# How a nanobody meets an edge of exposed tyrosines

The target is UPF0125 protein DEO98_04195 from Legionellales, and the binder is a nanobody, a single antibody domain that binds mainly through three loops.

Target sequence: MHFVCALRNSMVKIEIAYVAQNQAYFYQILELPVNTTVEQALELSDIYCNFPETKTLTVGIFAKAVSRTQLLVTGDRIELYRPLTLNPKDRRKLLSKSSKKA

Starting binder sequence: EVQLVESGGGLVQPGGSLRLSCAASGRTFRIYAVGWFRQAPGQEREFVALISSFRDRTDYSDSAKGRFTISRDNAKNTVYLQMNSLKPEDTGVYFCAALTRGTGYFAYWGQGTQVTVSS

In silico complex, binder last:
């Protein structure tokens, strides 16, 4: 039935994953309408309620930072990246590399 | 309606290895992901590893990466955690847990198996 195929093509299926500082783990699979953005998916998920610190974290898909306005496709895994919690020496080194690229 | 039983824990020396098993029974077709978590006395339970039926993806905590491997045998409805290069800080009760229905939390938990890494 073409009708069933069209309905399935109107949705995307994605994952959200996050490891909190206290090592709690958030994992959720969502099925959402096409044209849903990363931010919209996070708002519709349980993540902001359970881990409000994630509202300002860098987000990525496939280990690459992405805009929260990026549209999702089926198979996308949204990841939330905590700032690095390194000793001052390692943090300084990492921040230096970031500054060069900015 | 999903039951999980862990096994394979024990006492091991630092640098040693253990293989944990998580056997699932009941309505196992509902399981979308199985995770391993651990809890040391006085600490919150922490994530160790996950294996998902969604594109067969795995995920690891920072402490597990490079040392632990999660795998699944669908014929036996069993998930394994191979733990190598064990350290005293890996000591704790290890739980497997199952995610069903695509929510952000694991509804089914095993009773746990003790892992002790003595220095």
């Amino acid at each position: 039935m073409h009708f069933v195929c069209a309905l399935r093509n109107s949705m995307v299926k994605i994952e959200i994953a996050y490891v909190a500082q206290n090592q709690a783990y958030f994992y959720q699979i969502l099925e959402l309408p096409v044209n849903t953005t990363v931010e919209q998916a996070l708002e519709l998920s349980d993540i902001y309620c359970n881990f409000p610190e994630t509202k300002t974290l860098t987000v990525g898909i496939f280990a690459k930072a992405v805009s929260r306005t990026q549209l999702l496709v089926t198979g996308d895994r949204i990841e939330l990246y905590r700032p690095l919690t390194l000793n001052p020496k390692d943090r300084r080194k990492l921040l230096s590399k970031s500054s060069k690229k900015a | 309606e999903v039951q999980l039983v862990e096994s394979g824990g024990g006492l091991v020396q630092p640098g040693g290895s253990l293989r944990l098993s998580c056997a699932a029974s009941g309505r196992t077709f509902r399981i979308y992901a199985v995770g391993w978590f651990r809890q040391a006395p006085g600490q919150e339970r922490e994530f160790v590893a996950l294996i998902s039926s969604f594109r067969d993806r795995t995920d690891y905590s920072d402490s597990a990466k490079g040392r632990f491997t999660i795998s699944r045998d669908n014929a036996k409805n069993t998930v394994y955690l191979q733990m190598n290069s064990l350290k005293p800080e890996d000591t704790g009760v290890y739980f497997c847990a199952a995610l069903t229905r695509g929510t952000g939390y694991f509804a089914y938990w095993g009773q746990g198996t003790q892992v002790t890494v003595s220095s």

Both are numbered sequentially along the chain shown. Every structure and every outcome here is computed, not measured in a lab.

The site on the target is built mostly from strands. They offer aromatic residues (Y25, F26, Y27), the nonpolar I29, polar Q23 and Q28, and the charged K13, E15 and R77. D46, N50 and K101 come from helices, while N22, F62, T74, G75 and D76 sit in loops. It is a mixed surface: greasy rings, open backbone and scattered charges.

Each mutant below is compared with the baseline, meaning the best design so far. At the outset the modelling does not settle on a trustworthy placement for the binder, so the earliest comparisons come without reliable contacts.

## The second loop: S52 and F54

The first mutant makes one replacement, S52D, in the binder's second loop. For this binder, S52D is predicted to hinder binding, and the baseline stays as it was. The change swaps a small neutral side chain for a negatively charged one. Neither version has a dependable pose, so the contacts cannot say why the charge is unwelcome.

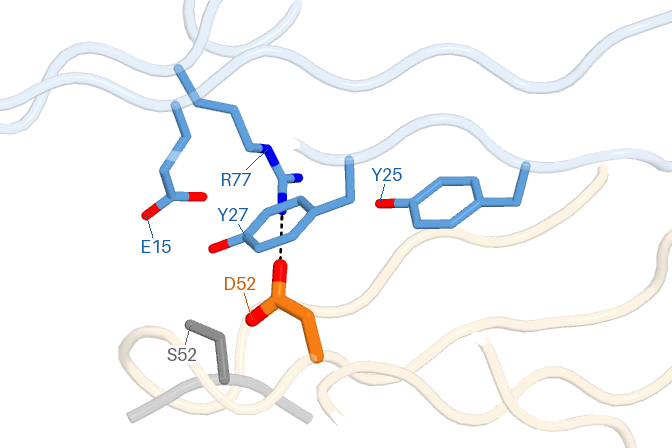
Close-up of S52D near target residues E15, Y25, Y27 and R77, with the old side chain in gray, the new one in orange and the target's residues in blue. Here and below, any dashes link polar atoms that lie close in one sampled model; only those that persist from model to model count as bonds in the text.

Next comes F54K, two positions along the same loop. Against the baseline, this mutant is predicted to be weaker, so it is set aside. A nonpolar aromatic ring gives way to a long, positively charged chain. The placement is again unsettled before and after, and no contact is available to explain the result.

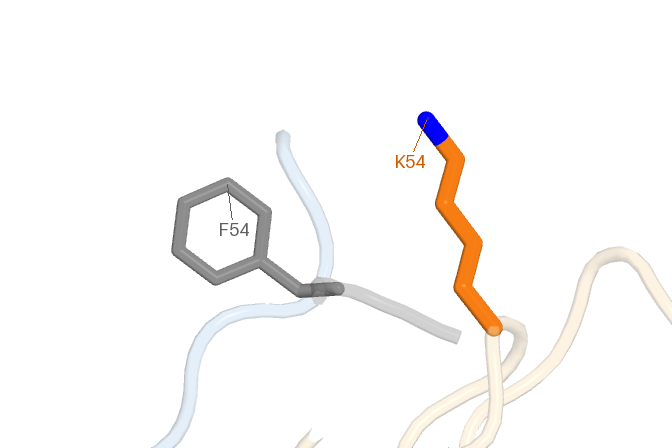
Close-up of F54K, with the old binder laid onto the new pose and no target residue close enough to be drawn.

## The third loop and the first

This mutant carries two replacements in the third loop, L99M and G102E. Should they be made, recognition of the target is predicted to deteriorate, and the baseline is kept. L99M is a mild change between nonpolar side chains, whereas G102E puts a charged side chain where there was none. That makes G102E the more drastic edit, but the two were made together and no reliable contacts separate them.

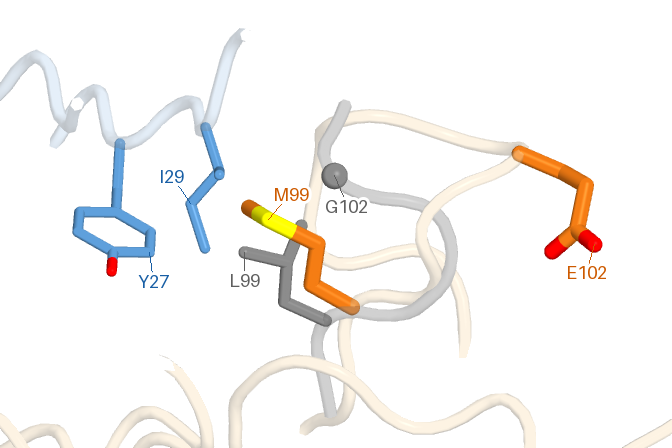
Close-up of L99M and G102E near target residues Y27 and I29.

Another pair follows: Y32V in the first loop and R101N in the third. For this binder, the pair is predicted to help binding, and it becomes the new baseline. The model now finds a pose it can support. In it, V32 makes slight contact with the target's I29, while N101 has no lasting contact. A smaller nonpolar side chain may suit the spot beside I29, though that light touch hardly accounts for the gain, and the credit cannot be divided.

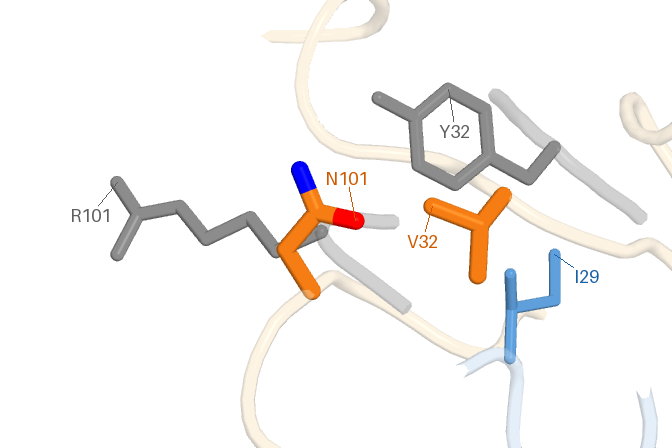
Close-up of Y32V and R101N near target residue I29.

## Around F54, with Y105 across the interface

With a pose in hand, F54 can be seen at work: its ring lies against K13, I14, E15, I29 and G75 of the target. The next mutant replaces it and its neighbour, F54L and R55S. Against the baseline, the pair is predicted to be weaker, and it is not carried forward. R55 had only brushed T74 and G75. The mutant has no dependable pose, so all these contacts are in doubt. Leucine probably covers less of the surface than the phenyl ring did, but the share owed to R55S is unknown.

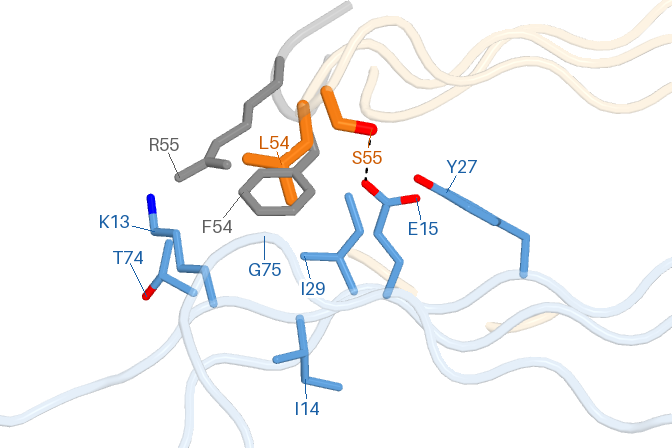
Close-up of F54L and R55S near target residues K13, I14, E15, Y27, I29, T74 and G75.

F54I is now joined by Y105R in the third loop. Should both be made, recognition is predicted to deteriorate badly, so the baseline stands. Y105 had hydrogen-bonded to the target's N50 and rested against it, while F54 held the patch around K13 and G75. Neither set of contacts survives in a trustworthy pose. The pair removes two aromatic rings at once, which may be the heart of the loss, but nothing here tells one replacement from the other.

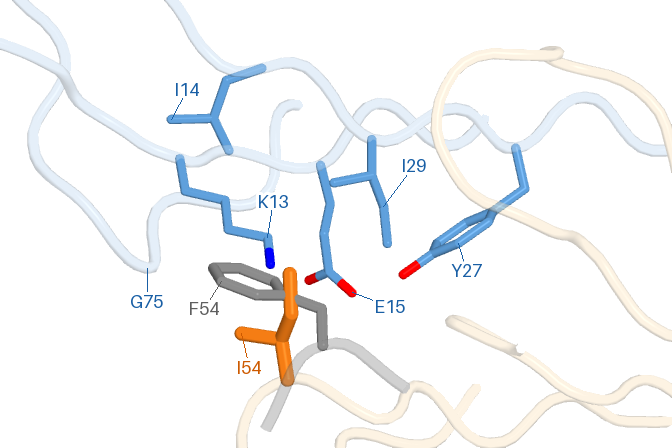
Close-up of F54I near target residues K13, I14, E15, Y27, I29 and G75.

The next mutant keeps a ring at both positions, with F54Y and Y105F. For this binder, the pair is predicted to hinder binding, and it is dropped. In effect, a hydroxyl is added at 54 and removed at 105. The pose is lost again, along with F54's packing and Y105's hydrogen bond to N50. Perhaps the added polarity at 54 is poorly placed, or the missing hydroxyl at 105 matters; the pair cannot settle it.

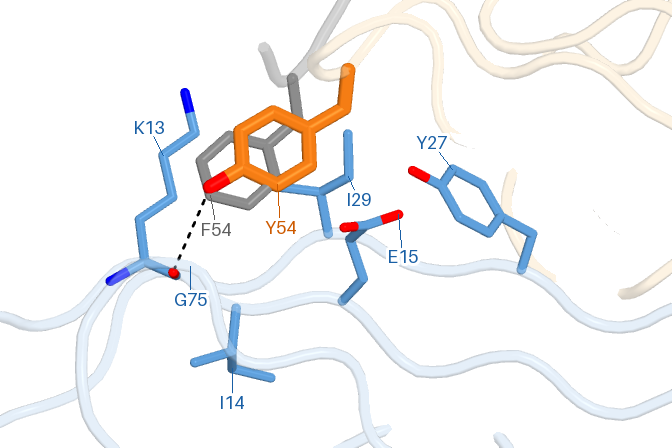
Close-up of F54Y near target residues K13, I14, E15, Y27, I29 and G75.

## Facing the strands: S53, G104 and position 99

This mutant combines S53I in the second loop with G104F in the third. Against the baseline, it is predicted to be far weaker, and the baseline does not move. S53 had made only a light touch on I29, and G104 had lightly met Y25, F26, Y27 and D46. With the replacements, no placement is reliable. Glycine has no side chain, so a bulky phenylalanine may simply not fit so close to the target, although S53I could share the blame.

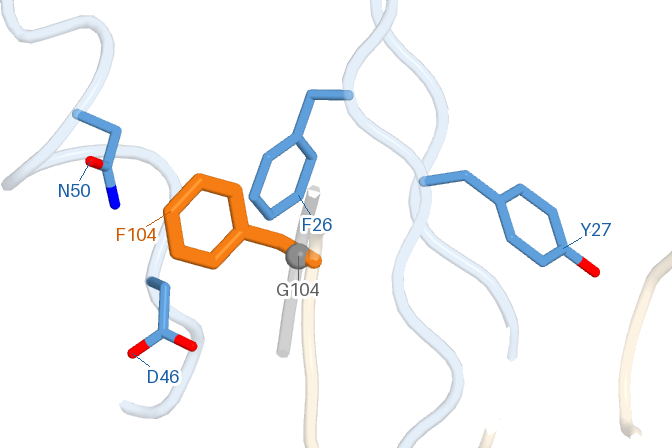
Close-up of G104F near target residues F26, Y27, D46 and N50.

A single replacement comes next: L99N. Should it be made, recognition of the target is predicted to improve greatly, and this mutant becomes the baseline. L99 had packed against Y27; N99 instead uses its side chain to hydrogen-bond with Y27's backbone. Nearby, the backbone of T103 now bonds to N50, and the backbones of G104 and Y27 pair up. There are costs: F54 leaves I14, and D59 gives up its packing and salt bridge with R77. The likely reason for the gain is polarity, since asparagine can satisfy an exposed backbone and leucine cannot.

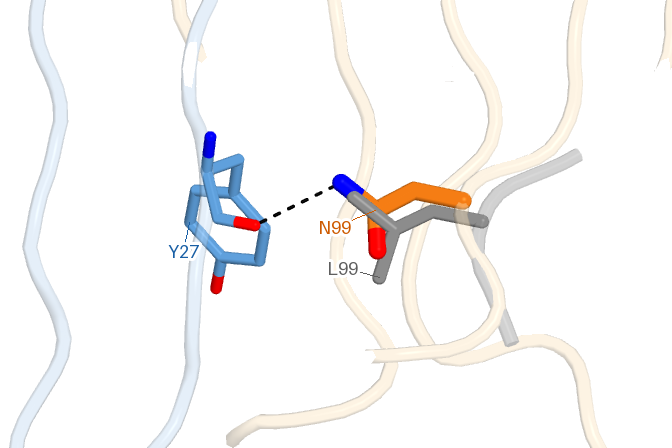
Close-up of L99N near target residue Y27.

## L50, T103 and Y105

L50T, in the second loop, is paired with T103F in the third. For this binder, the pair is predicted to hinder binding severely, so the baseline remains. L50 had packed on Y25 and Y27; T50 keeps only Y25. F103 loses the backbone bond to N50 and grazes Y27, Q28 and D46, while Y105 lets go of N50 and F51. S52 gains a hydrogen bond to E15, evidently too little to compensate. Threonine's smaller nonpolar surface may contribute, but the pair hides each edit's share.

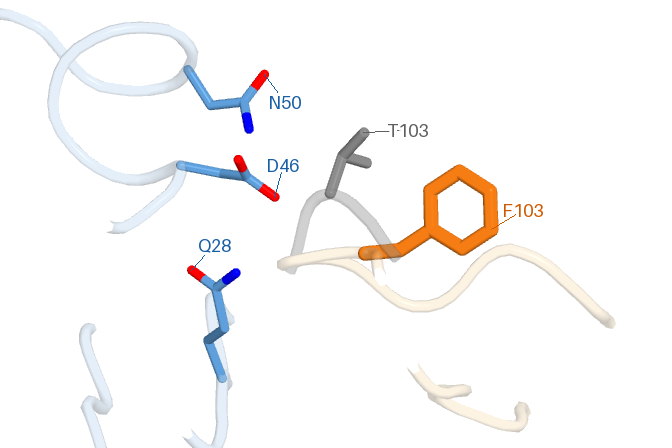
Close-up of T103F near target residues Q28, D46 and N50, from the mutant that also carries L50T.

T103F is then tried alone. Against the baseline, it is predicted to be weaker, and it is not kept. This time the backbone at 103 holds N50 and adds a bond to D46, which looks like a gain. The recorded loss is Y105's packing on F51. The large new ring may disturb its neighbour, but the contacts do not fully explain the result.

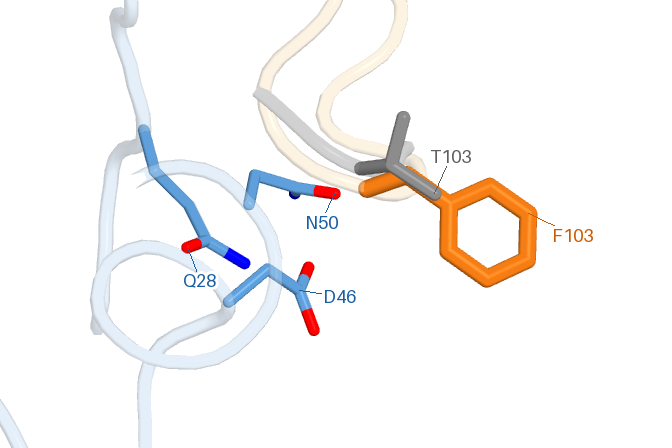
Close-up of T103F as a lone replacement near target residues Q28, D46 and N50.

The next mutant pairs V34M in the first loop with S53W in the second. Should both be made, recognition is predicted to deteriorate, and the baseline is unchanged. Position 34 has no lasting contact with the target in either version. S53's light touch on I29 disappears, and W53 finds nothing steady in its place, even though Y105 gains a hydrogen bond to N50. Tryptophan's bulk seems to go unused here, but V34M is not ruled out as a cause.

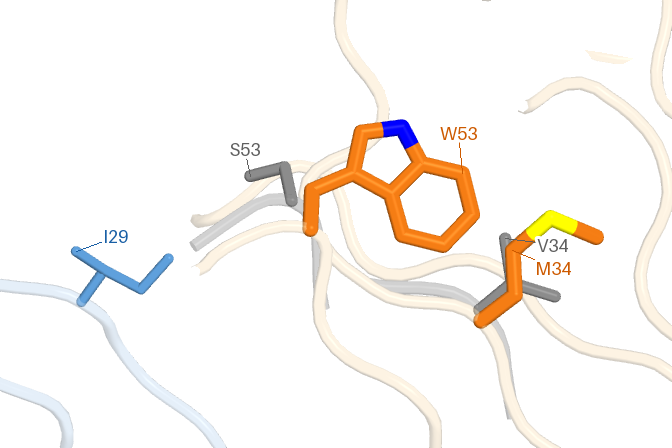
Close-up of S53W and V34M near target residue I29.

T103F returns, now with Y105I beside it. For this binder, the pair is predicted to help binding, and it becomes the new baseline. F103's backbone again bonds to D46 and N50. I105 gives up Y105's packing on N50 and F51 for a light touch on Y25 and N50. F47's backbone gains a bond to Q23, while G102's backbone loses one to Q28. Since T103F alone fares worse, its partner matters: isoleucine is smaller than tyrosine and may leave the new ring more room. Y105I alone is untested.

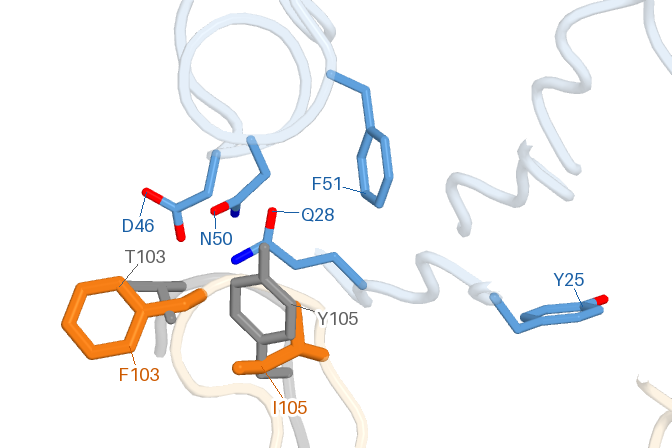
Close-up of T103F and Y105I near target residues Y25, Q28, D46, N50 and F51.

## Both long loops together

F54L comes back, this time with N101D in the third loop. Against the baseline, the pair is predicted to be far weaker, and it is left behind. F54 had packed on K13, E15 and G75; L54 keeps only E15. N101, which by now hydrogen-bonds to I29's backbone and packs on it, becomes an aspartate with no lasting contact. The backbone bonds from F47 to Q23 and from F103 to D46 and N50 go too, outweighing F47's new packing on V19 and G102's regained bond to Q28. Leucine's smaller surface is a plausible part of the loss, but only a part.

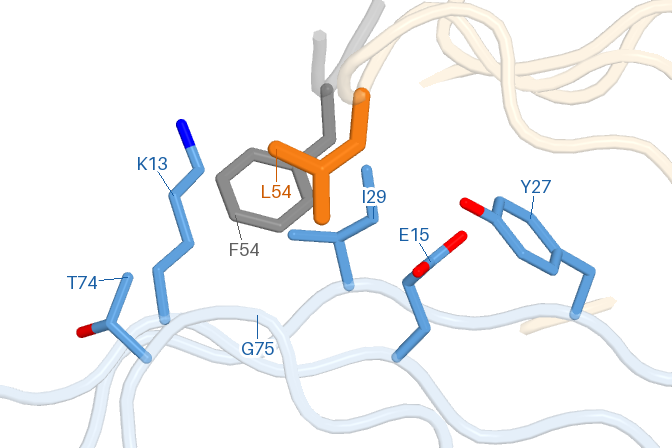
Close-up of F54L near target residues K13, E15, Y27, I29, T74 and G75.

This mutant makes F29S in the first loop and L50T in the second. Should both be made, recognition of the target is predicted to continue essentially unaltered, and the baseline is retained. Position 29 has no steady contact before or after, so there is little there to lose. T50 keeps Y25 but gives up Y27, while F47 picks up packing on V19. That new contact may offset the lost one.

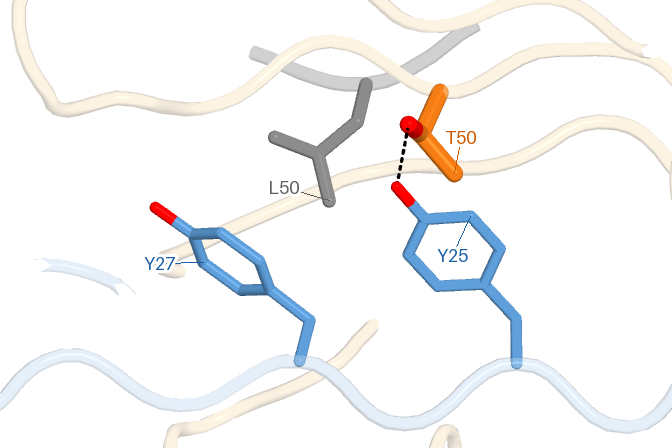
Close-up of L50T near target residues Y25 and Y27.

Next, D59N in the second loop is combined with N99D in the third. For this binder, the pair is predicted to hinder binding severely, and it is rejected. D59 had hydrogen-bonded to Y25 and packed on it, and N99 had held Y27's backbone. The mutant has no pose to trust. One edit removes a negative charge and the other adds one, so a charge in the wrong place is a reasonable suspicion, but the two effects cannot be separated.

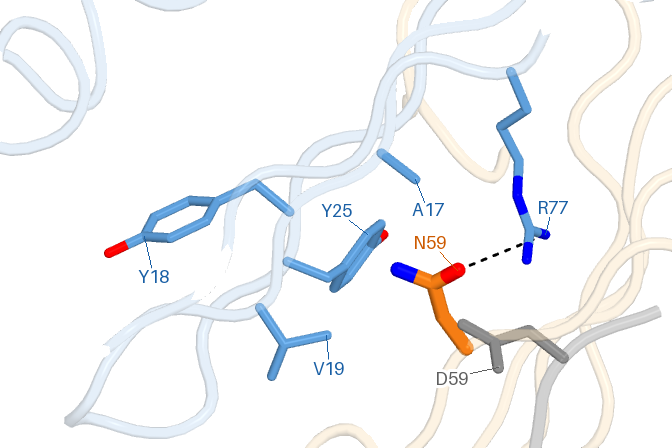
Close-up of D59N near target residues A17, Y18, V19, Y25 and R77.

F54R is made together with R57M, both in the second loop. Against the baseline, the pair is predicted to be much weaker, and the baseline holds. R57 had formed a salt bridge with E15, hydrogen-bonded to G75's backbone and packed on F62 and G75, next to F54's own patch. None of this persists in a dependable pose. Methionine has no charge to pair with E15, which probably hurts, while F54R may add to the damage.

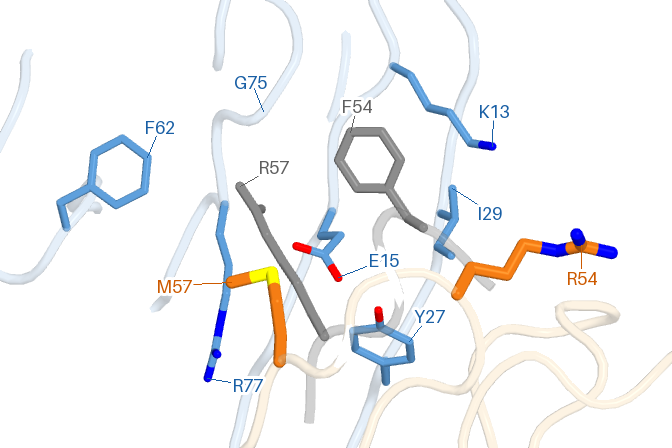
Close-up of R57M and F54R near target residues K13, E15, Y27, I29, F62, G75 and R77.

## The whole interface

The best design overall is the mutant that brought in T103F with Y105I. It carries five replacements relative to the start: Y32V, L99N, R101N, T103F and Y105I. It is predicted to bind far better than the starting design, and its modelled pose is a confident one.

Final binder sequence: EVQLVESGGGLVQPGGSLRLSCAASGRTFRIVAVGWFRQAPGQEREFVALISSFRDRTDYSDSAKGRFTISRDNAKNTVYLQMNSLKPEDTGVYFCAANTNGFGIFAYWGQGTQVTVSS

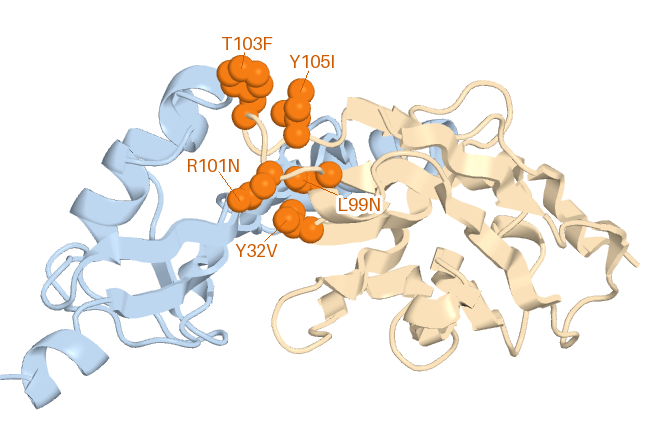
The whole final complex, with the target in pale blue, the binder in pale orange and the side chains that differ from the start as orange spheres.

## What this target wants from a binder

The predictions favor a binder that covers the tyrosines and also satisfies the strand backbone beside them. In the third loop, that means neutral, polar side chains at 99 and 101. N99 has the clearest support, because L99N was tested alone; the case for N101, and against aspartate at either position, rests on paired edits.

In the second loop, position 54 favors phenylalanine. Lysine, leucine, isoleucine, tyrosine and arginine all fare worse there, although only lysine was tried alone, and before a reliable pose existed. R57 appears valuable for its charge opposite E15, and D59 for its bond to Y25, each with the doubt of a paired test. S52 is best left uncharged. L50 packs on both tyrosines, yet threonine may be tolerated there.

Positions 103 and 105 should be designed together: phenylalanine at 103 is favored with isoleucine at 105, not with tyrosine. Valine at 32 fits the nonpolar surface of Y27 and I29. What to avoid, as far as these paired tests can show, is bulk at S53 or G104 and a charged side chain at G102.